Student: The target is the DNA sulfur modification protein DndE: MHLNKIKLTKDASDRLKQLKARTGLTPNILSRIGFCMSLSDPAIPDPGEYPEEDREFNRYTLLGEWDALYVAMLRQRMLNDELPDDAVEVDYFRAHLNRGVIALSRQVKSIADLASLAIT

The starting minibinder, 66 residues long, is: MEDLKKKLEKKKRKLAEKVDEYDDTEIDGEDEKLLEEFGEIIEVLFKLKVGKNFDEKTLEEFRKKK

In silico complex, binder last:
């Protein structure tokens, strides 16, 4: 993955602001949790649904010391989905990131909700 | 994937030890540092869940090949 910048849709960016207000957690932590939630969703996300519109993450600060793990998890998910050989990793990273933030926004009203989702 | 699981389990144990230091409700207006640590613990649990889901799919594929 050569891109160092990942952009969210306007909708996902706005939802991330709401999640920060509800939970007190940073956008980086929330986005990483959302990404994991999307990886656990059996539906294959469509990168075409998530245009690059608003909030931009620097990959280094978003993933930090866990960069290799997140890339490995994405690659395993793409293999499990049997995506074609020309599937672009960064497009699916962005798709899972956006879909995950949206899913969290719909289910999480407070940090307690988030903790409950983590243990189920 | 197994190496990643071991790293995640080790990190989970280290963070769980920190959570045991915070009794009762950790969010009652304490500083941003404690909240960040709690969020990181939650994130570790989500990472472990991802690994579990991948293992379940692998096991299902084994059964189909029998």
């Amino acid at each position: 993955m050569h891109l160092n910048k990942i952009k969210l849709t306007k909708d996902a960016s706005d939802r991330l602001k709401q999640l920060k207000a509800r939970t007190g957690l940073t956008p980086n932590i929330l986005s990483r949790i959302g990404f994991c939630m999307s990886l656990s969703d059996p539906a294959i996300p469509d990168p075409g649904e998530y245009p690059e519109e608003d909030r931009e993450f620097n990959r280094y600060t978003l993933l930090g010391e866990w960069d290799a793990l997140y890339v490995a998890m994405l690659r395993q998910r793409m293999l499990n989905d049997e995506l074609p050989d020309d599937a672009v990793e960064v497009d699916y990273f962005r798709a899972h990131l956006n879909r995950g933030v949206i899913a969290l926004s719909r289910q999480v009203k407070s940090i307690a909700d988030l903790a409950s989702l983590a243990i189920t | 994937m197994e190496d990643l699981k071991k790293k995640l389990e080790k990190k989970k144990r280290k963070l769980a030890e920190k959570v045991d230091e915070y009794d009762d409700t950790e969010i009652d207006g304490e500083d941003e540092k404690l909240l960040e640590e709690f969020g990181e613990i939650i994130e570790v649990l989500f990472k472990l869940k991802v690994g579990k889901n991948f293992d379940e799919k692998t096991l299902e594929e084994f059964r189909k090949k029998k």

Where do they meet?

Tutor: The binder's second helix lies across a largely helical, hydrophobic target surface that includes I33, C36, M73 and I111 to A118, with polar R32, S40 and Y70 alongside. All structures and effects here are computed predictions about the interface, not measurements. Each trial mutates the template, our best binder so far.

Student: The first trial is L35M with E43Y. Is predicted binding up, down or flat?

Tutor: Down. Binder L35 rests on target G24 and L25, while E43 makes a salt bridge with target R32 and a hydrogen bond to Y70. Tyrosine lacks that charge, but the variant's placement is too uncertain to describe new contacts.

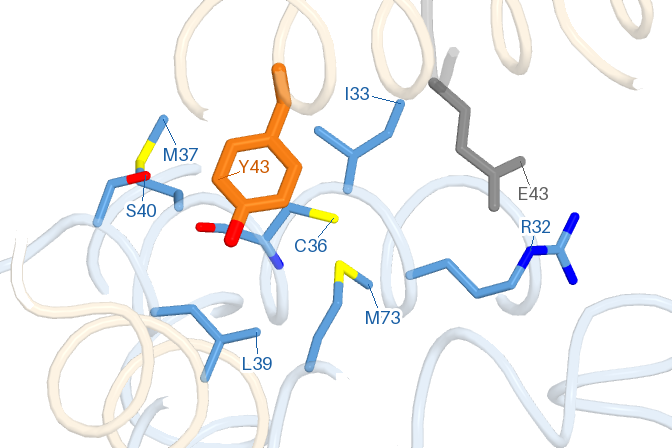
E43Y laid onto the earlier pose near target R32 and I33, with the old side chain gray, the new orange and target residues blue. These views use one predicted model apiece and draw its polar contacts as dashes; some don't hold up in repeat predictions, and the text doesn't count them.

Student: Do D31K and K49R weaken the predicted interaction?

Tutor: No, it tightens, and this becomes the template. Binder K49 hydrogen-bonds to the backbone of target L117; arginine, with more donors, reaches A118 too, which may explain the gain. Position 31 makes no stable contact either way.

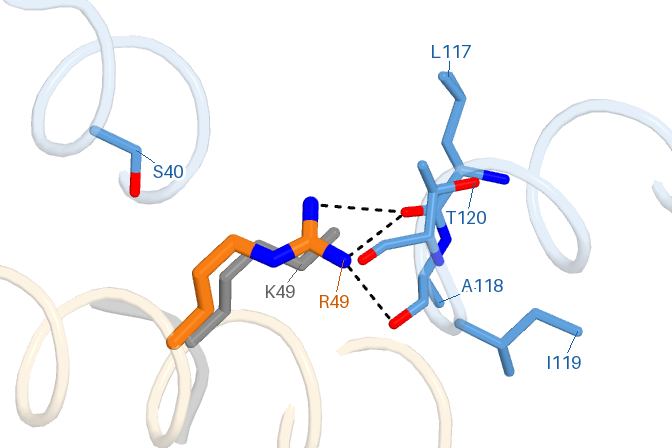
K49R near target L117 and A118.

Student: Would L15I with L45N count as affinity-maturing?

Tutor: No, predicted affinity erodes. Binder L15, in the first helix, contacts target I111, and L45 covers A118. Polar asparagine may suit that spot poorly, but no reliable pose emerges.

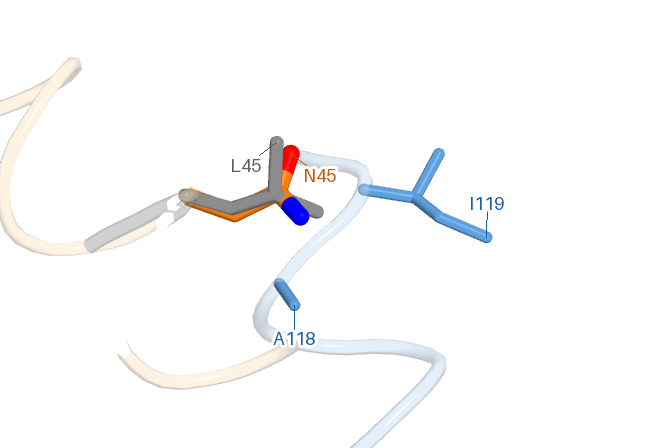
L45N near target A118 and I119.

Student: Would a variant with F38I, K47Q, R49K and N53Q bind less well than the template?

Tutor: No, it is predicted to bind better, and all four carry forward. Binder Q47 trades lysine's contact with target M73 for W66 and L69, and adds a hydrogen bond to Y70. The longer Q53 bonds to target S40's backbone as well as its side chain. I38 keeps target I111 but loses A115, K49 keeps both backbone bonds, and binder K12 gains one to target I119. The new hydrogen bonds plausibly help, though no mutation is isolated.

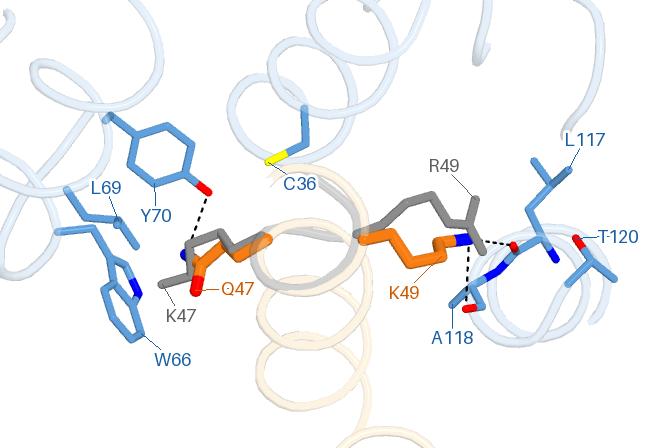
K47Q and R49K with target W66, L69, Y70, L117 and A118.

Student: E43M with V50Y: up, down or flat?

Tutor: Down, in the prediction. Methionine touches target R32 but gives up the salt bridge and the Y70 bond. Binder V50 nestles among target C36, L39 and M73; tyrosine, perhaps too bulky, reaches only C36 and S40. Binder Q53 also loses its bonds to S40.

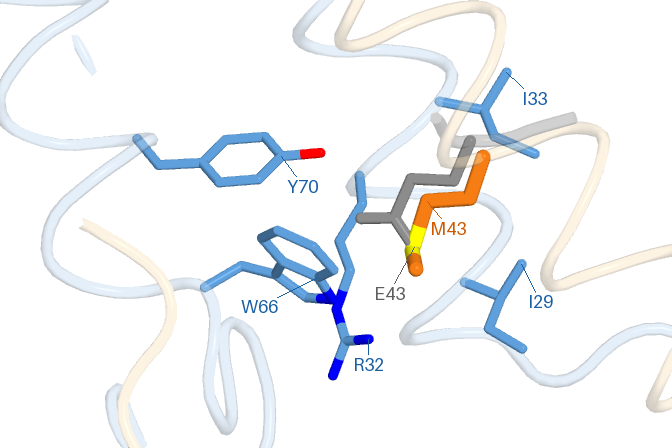
E43M near target R32, W66 and Y70.

Student: Do I38F and K49L weaken the interaction?

Tutor: Yes, the predicted loss is large. Either residue at binder position 38 contacts target I111. L49 touches target A118, but its side chain cannot hydrogen-bond to the backbone there. That is the likelier cost, since earlier templates tolerate F38.

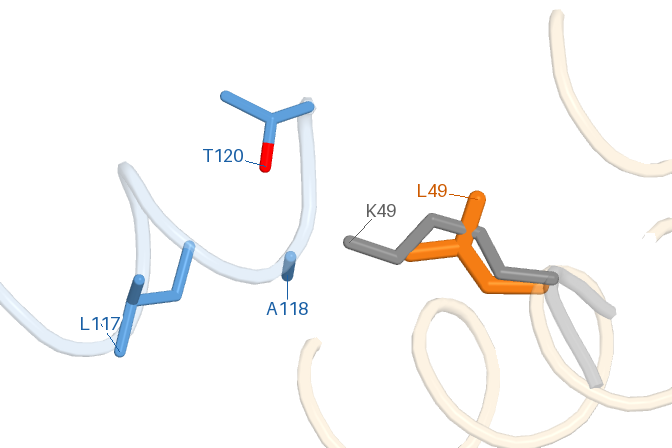
K49L near target L117, A118 and T120.

Student: Would E43Y with K49S mature affinity?

Tutor: No, computed affinity falls steeply. Tyrosine packs broadly and hydrogen-bonds to target R32 and W66, yet forfeits the salt bridge. Serine, apparently too short, loses lysine's hold on target L117 and A118.

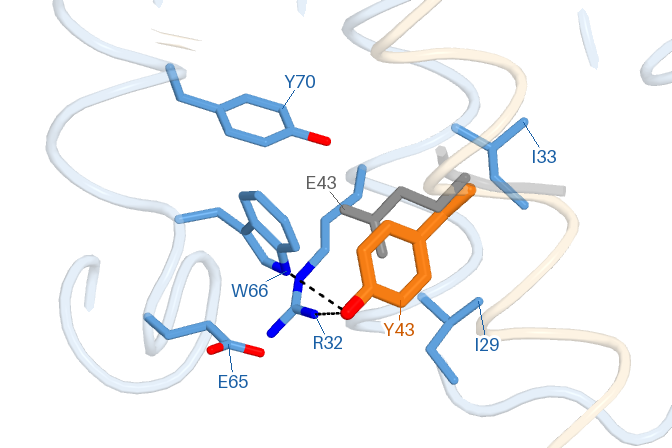
E43Y among target I29, R32, I33 and W66.

Student: Would Y22H with L35P bind less well?

Tutor: Yes, far less well in the model. Binder position 22 loses only a faint contact with target I111. P35 merely grazes target G24, L25 and I111, where leucine sits snugly, and proline may also distort the helix.

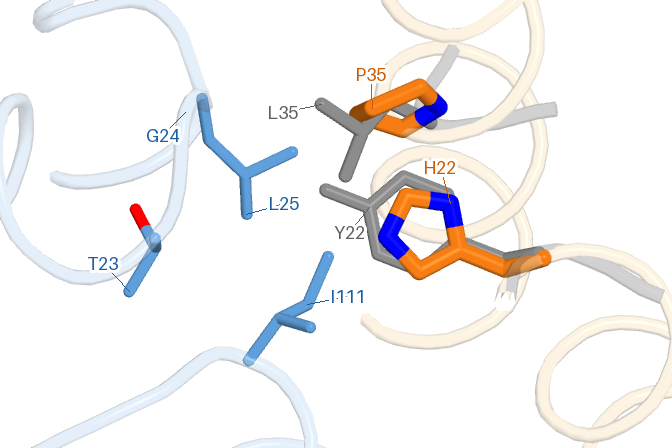
L35P and Y22H near target G24, L25 and I111.

Student: Up, down or flat after E43V, V44W, Q47I and Q53H?

Tutor: Predicted binding is down. Binder W44 adds target L69 to its W66 contact, and I47 still packs against Y70. But the salt bridge to target R32 and the hydrogen bonds to Y70 and S40 vanish, and hydrophobic contact seemingly cannot compensate.

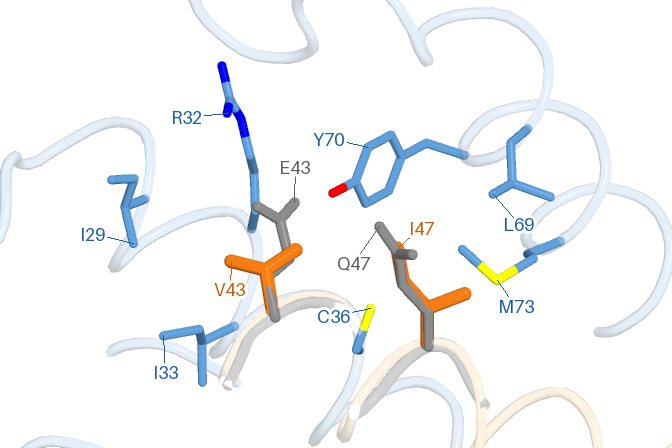
Q47I and E43V near target R32, I33, L69 and Y70.

Student: Do E43Y, F46L, Q47E and F54Y weaken the interaction?

Tutor: Yes, severely, by prediction. Binder F46 spans target I33, C36, M37, L117 and A118, and F54 lies on M73, Q76 and R77. Both change along with two polar anchors, and without a trustworthy pose the cause stays unresolved.

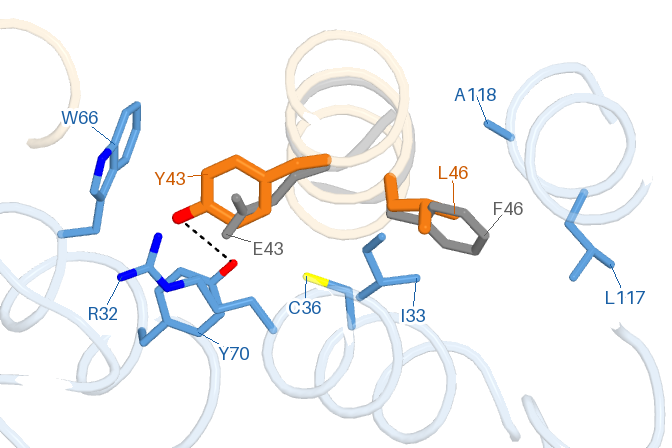
F46L and E43Y near target R32, I33, C36 and L117.

Student: Are K12Q, V19F, L35N and F46L affinity-maturing together?

Tutor: No, they erode modelled affinity. Binder F19 gains packing around target A115, and N35 swaps packing for backbone bonds to target T23 and G24. However, Q12 loses the bond to target I119, and L46 no longer reaches M37 or L117, suggesting that leucine underfills this pocket.

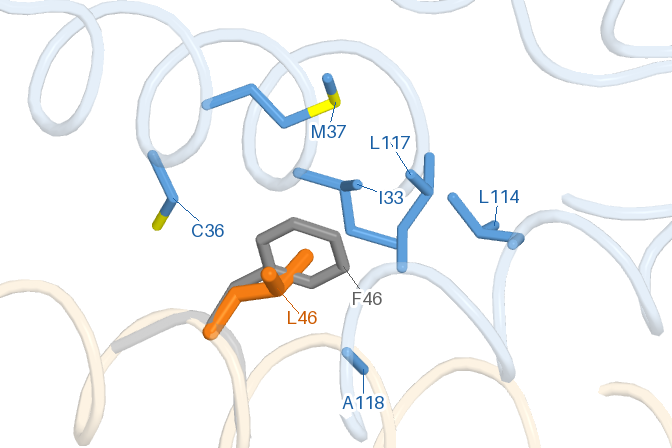
F46L among target I33, C36, M37 and L117.

Student: Would E43D with L45I bind less well?

Tutor: No, it is expected to bind better, and it becomes the template. Aspartate keeps the salt bridge to target R32 while shedding glutamate's packing and Y70 bond, hinting that charge matters most there. Isoleucine still covers target A118. Binder K49 adds a backbone bond to target T120, but so do some losing variants, so the contacts leave this gain largely unexplained.

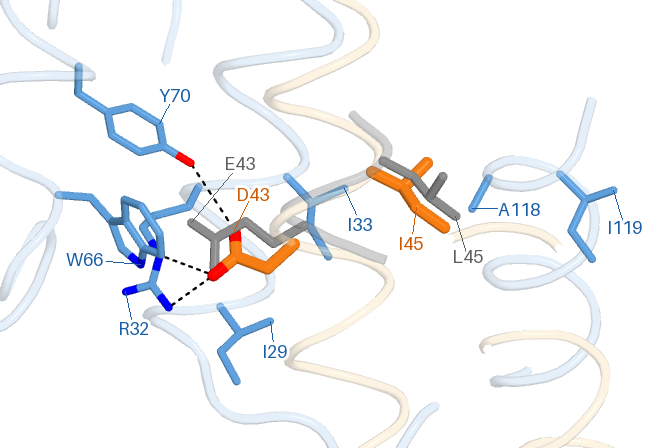
E43D and L45I near target R32 and A118.

Student: V19L with E32K: up, down or flat?

Tutor: Flat in the prediction, so the template stays. Leucine firms up a light contact with target A115, while binder K49 loses its packing on A118. Binder position 32 has no lasting contact with either charge.

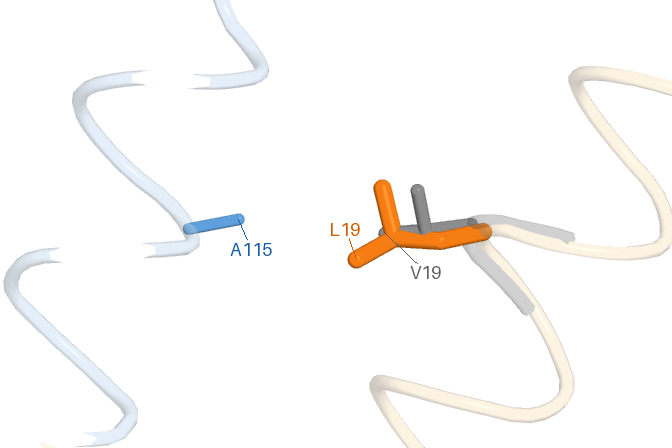
V19L beside target A115.

Student: Do K12L and D43Y weaken the interaction?

Tutor: Yes, it is predicted to weaken. Leucine stays against target I119 but loses the backbone bond. Tyrosine again replaces the salt bridge with packing and hydrogen bonds to target R32 and W66, so a broader footprint need not mean a better design.

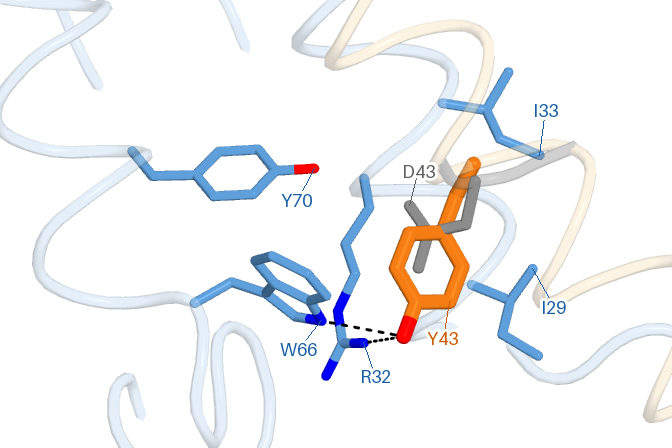
D43Y among target I29, R32, I33 and W66.

Student: Would E61K with K64G mature affinity?

Tutor: No, predicted affinity stays flat, and neither is kept. Binder K61 only brushes target N80, where glutamate has no stable contact, and position 64 stays unengaged.

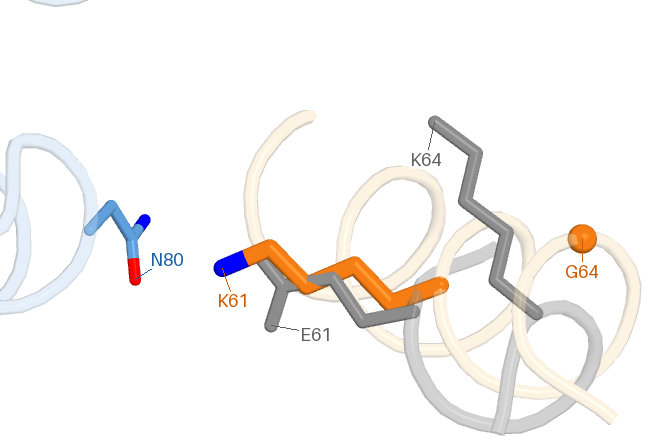
E61K and K64G with target N80.

Student: Would D43K, Q53I, F54V and K57H together bind less well?

Tutor: Yes, less well as computed. Binder K43 puts a positive charge beside target R32, probably turning attraction into repulsion. I53 loses the hydrogen bonds to target S40, and the smaller V54 keeps Q76 but loses M73 and R77. H57 retains lysine's contact with target N80.

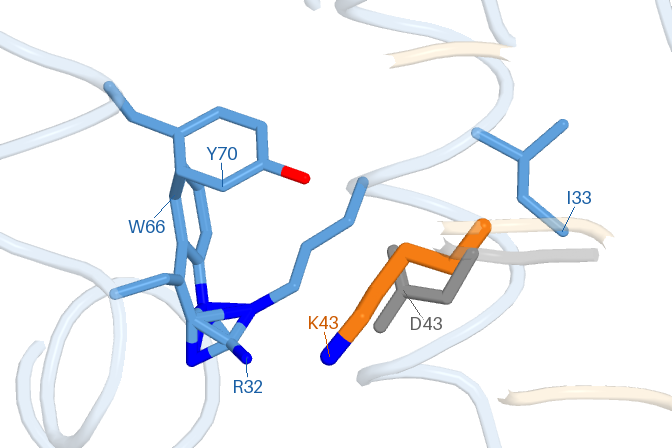
D43K near target R32.

Student: Up, down or flat after K12E, I45E, F46V and F54L?

Tutor: Far down, by prediction. The binder loses its donor to target I119, gains a charge beside A118 and shrinks both interface phenylalanines. Any of these could hurt, but no dependable pose shows which.

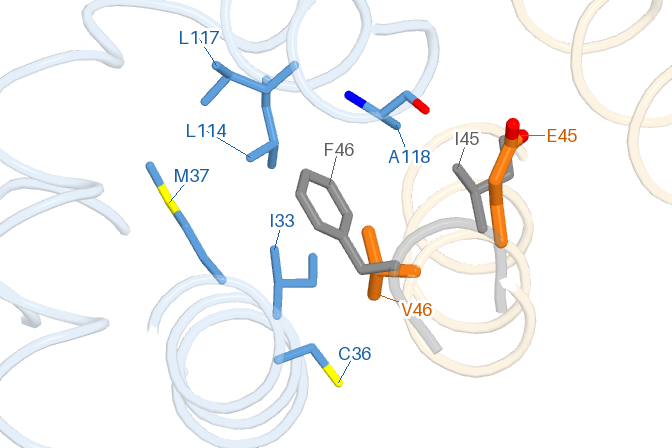
F46V and I45E near target I33, M37, L117 and A118.

Student: Which design is best overall?

Tutor: The one carrying D31K, F38I, E43D, L45I, K47Q and N53Q, with position 49 back at lysine. It is predicted to bind far better than the start, with a confidently modelled interface: MEDLKKKLEKKKRKLAEKVDEYDDTEIDGEKEKLLEEIGEIIDVIFQLKVGKQFDEKTLEEFRKKK

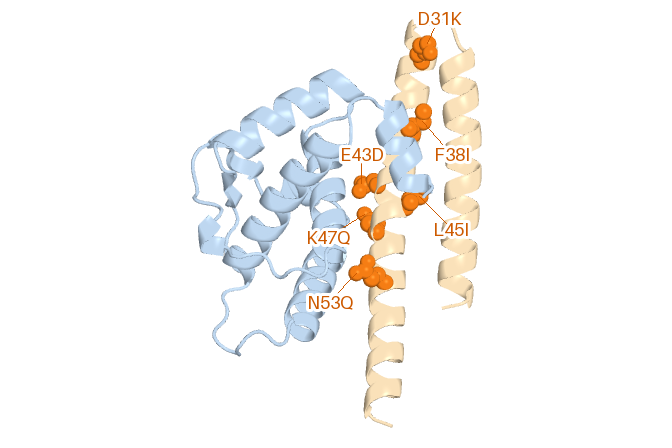
The final complex, target pale blue and binder pale orange, with side chains changed from the start as orange spheres.

Student: What does this target want from a binder?

Tutor: Mutations always come in groups here, so single-position preferences are inferences. The predictions favor a hydrophobic stripe along the binder's second helix: L35, I38, I42 and I45, a compact V50, and large aromatics at 46, over target I33 and M37, and at 54, over M73.

Around that stripe they favor an acid at binder 43 facing target R32, glutamines at 47 and 53 for target Y70 and S40, and long basic donors at 12 and 49 for the target backbone from L117 to T120. They disfavor neutralizing or reversing the charge at 43, trading those hydrogen bonds for hydrophobic contact, shrinking the phenylalanines, or placing proline at 35, a polar residue at 45 or bulk at 50.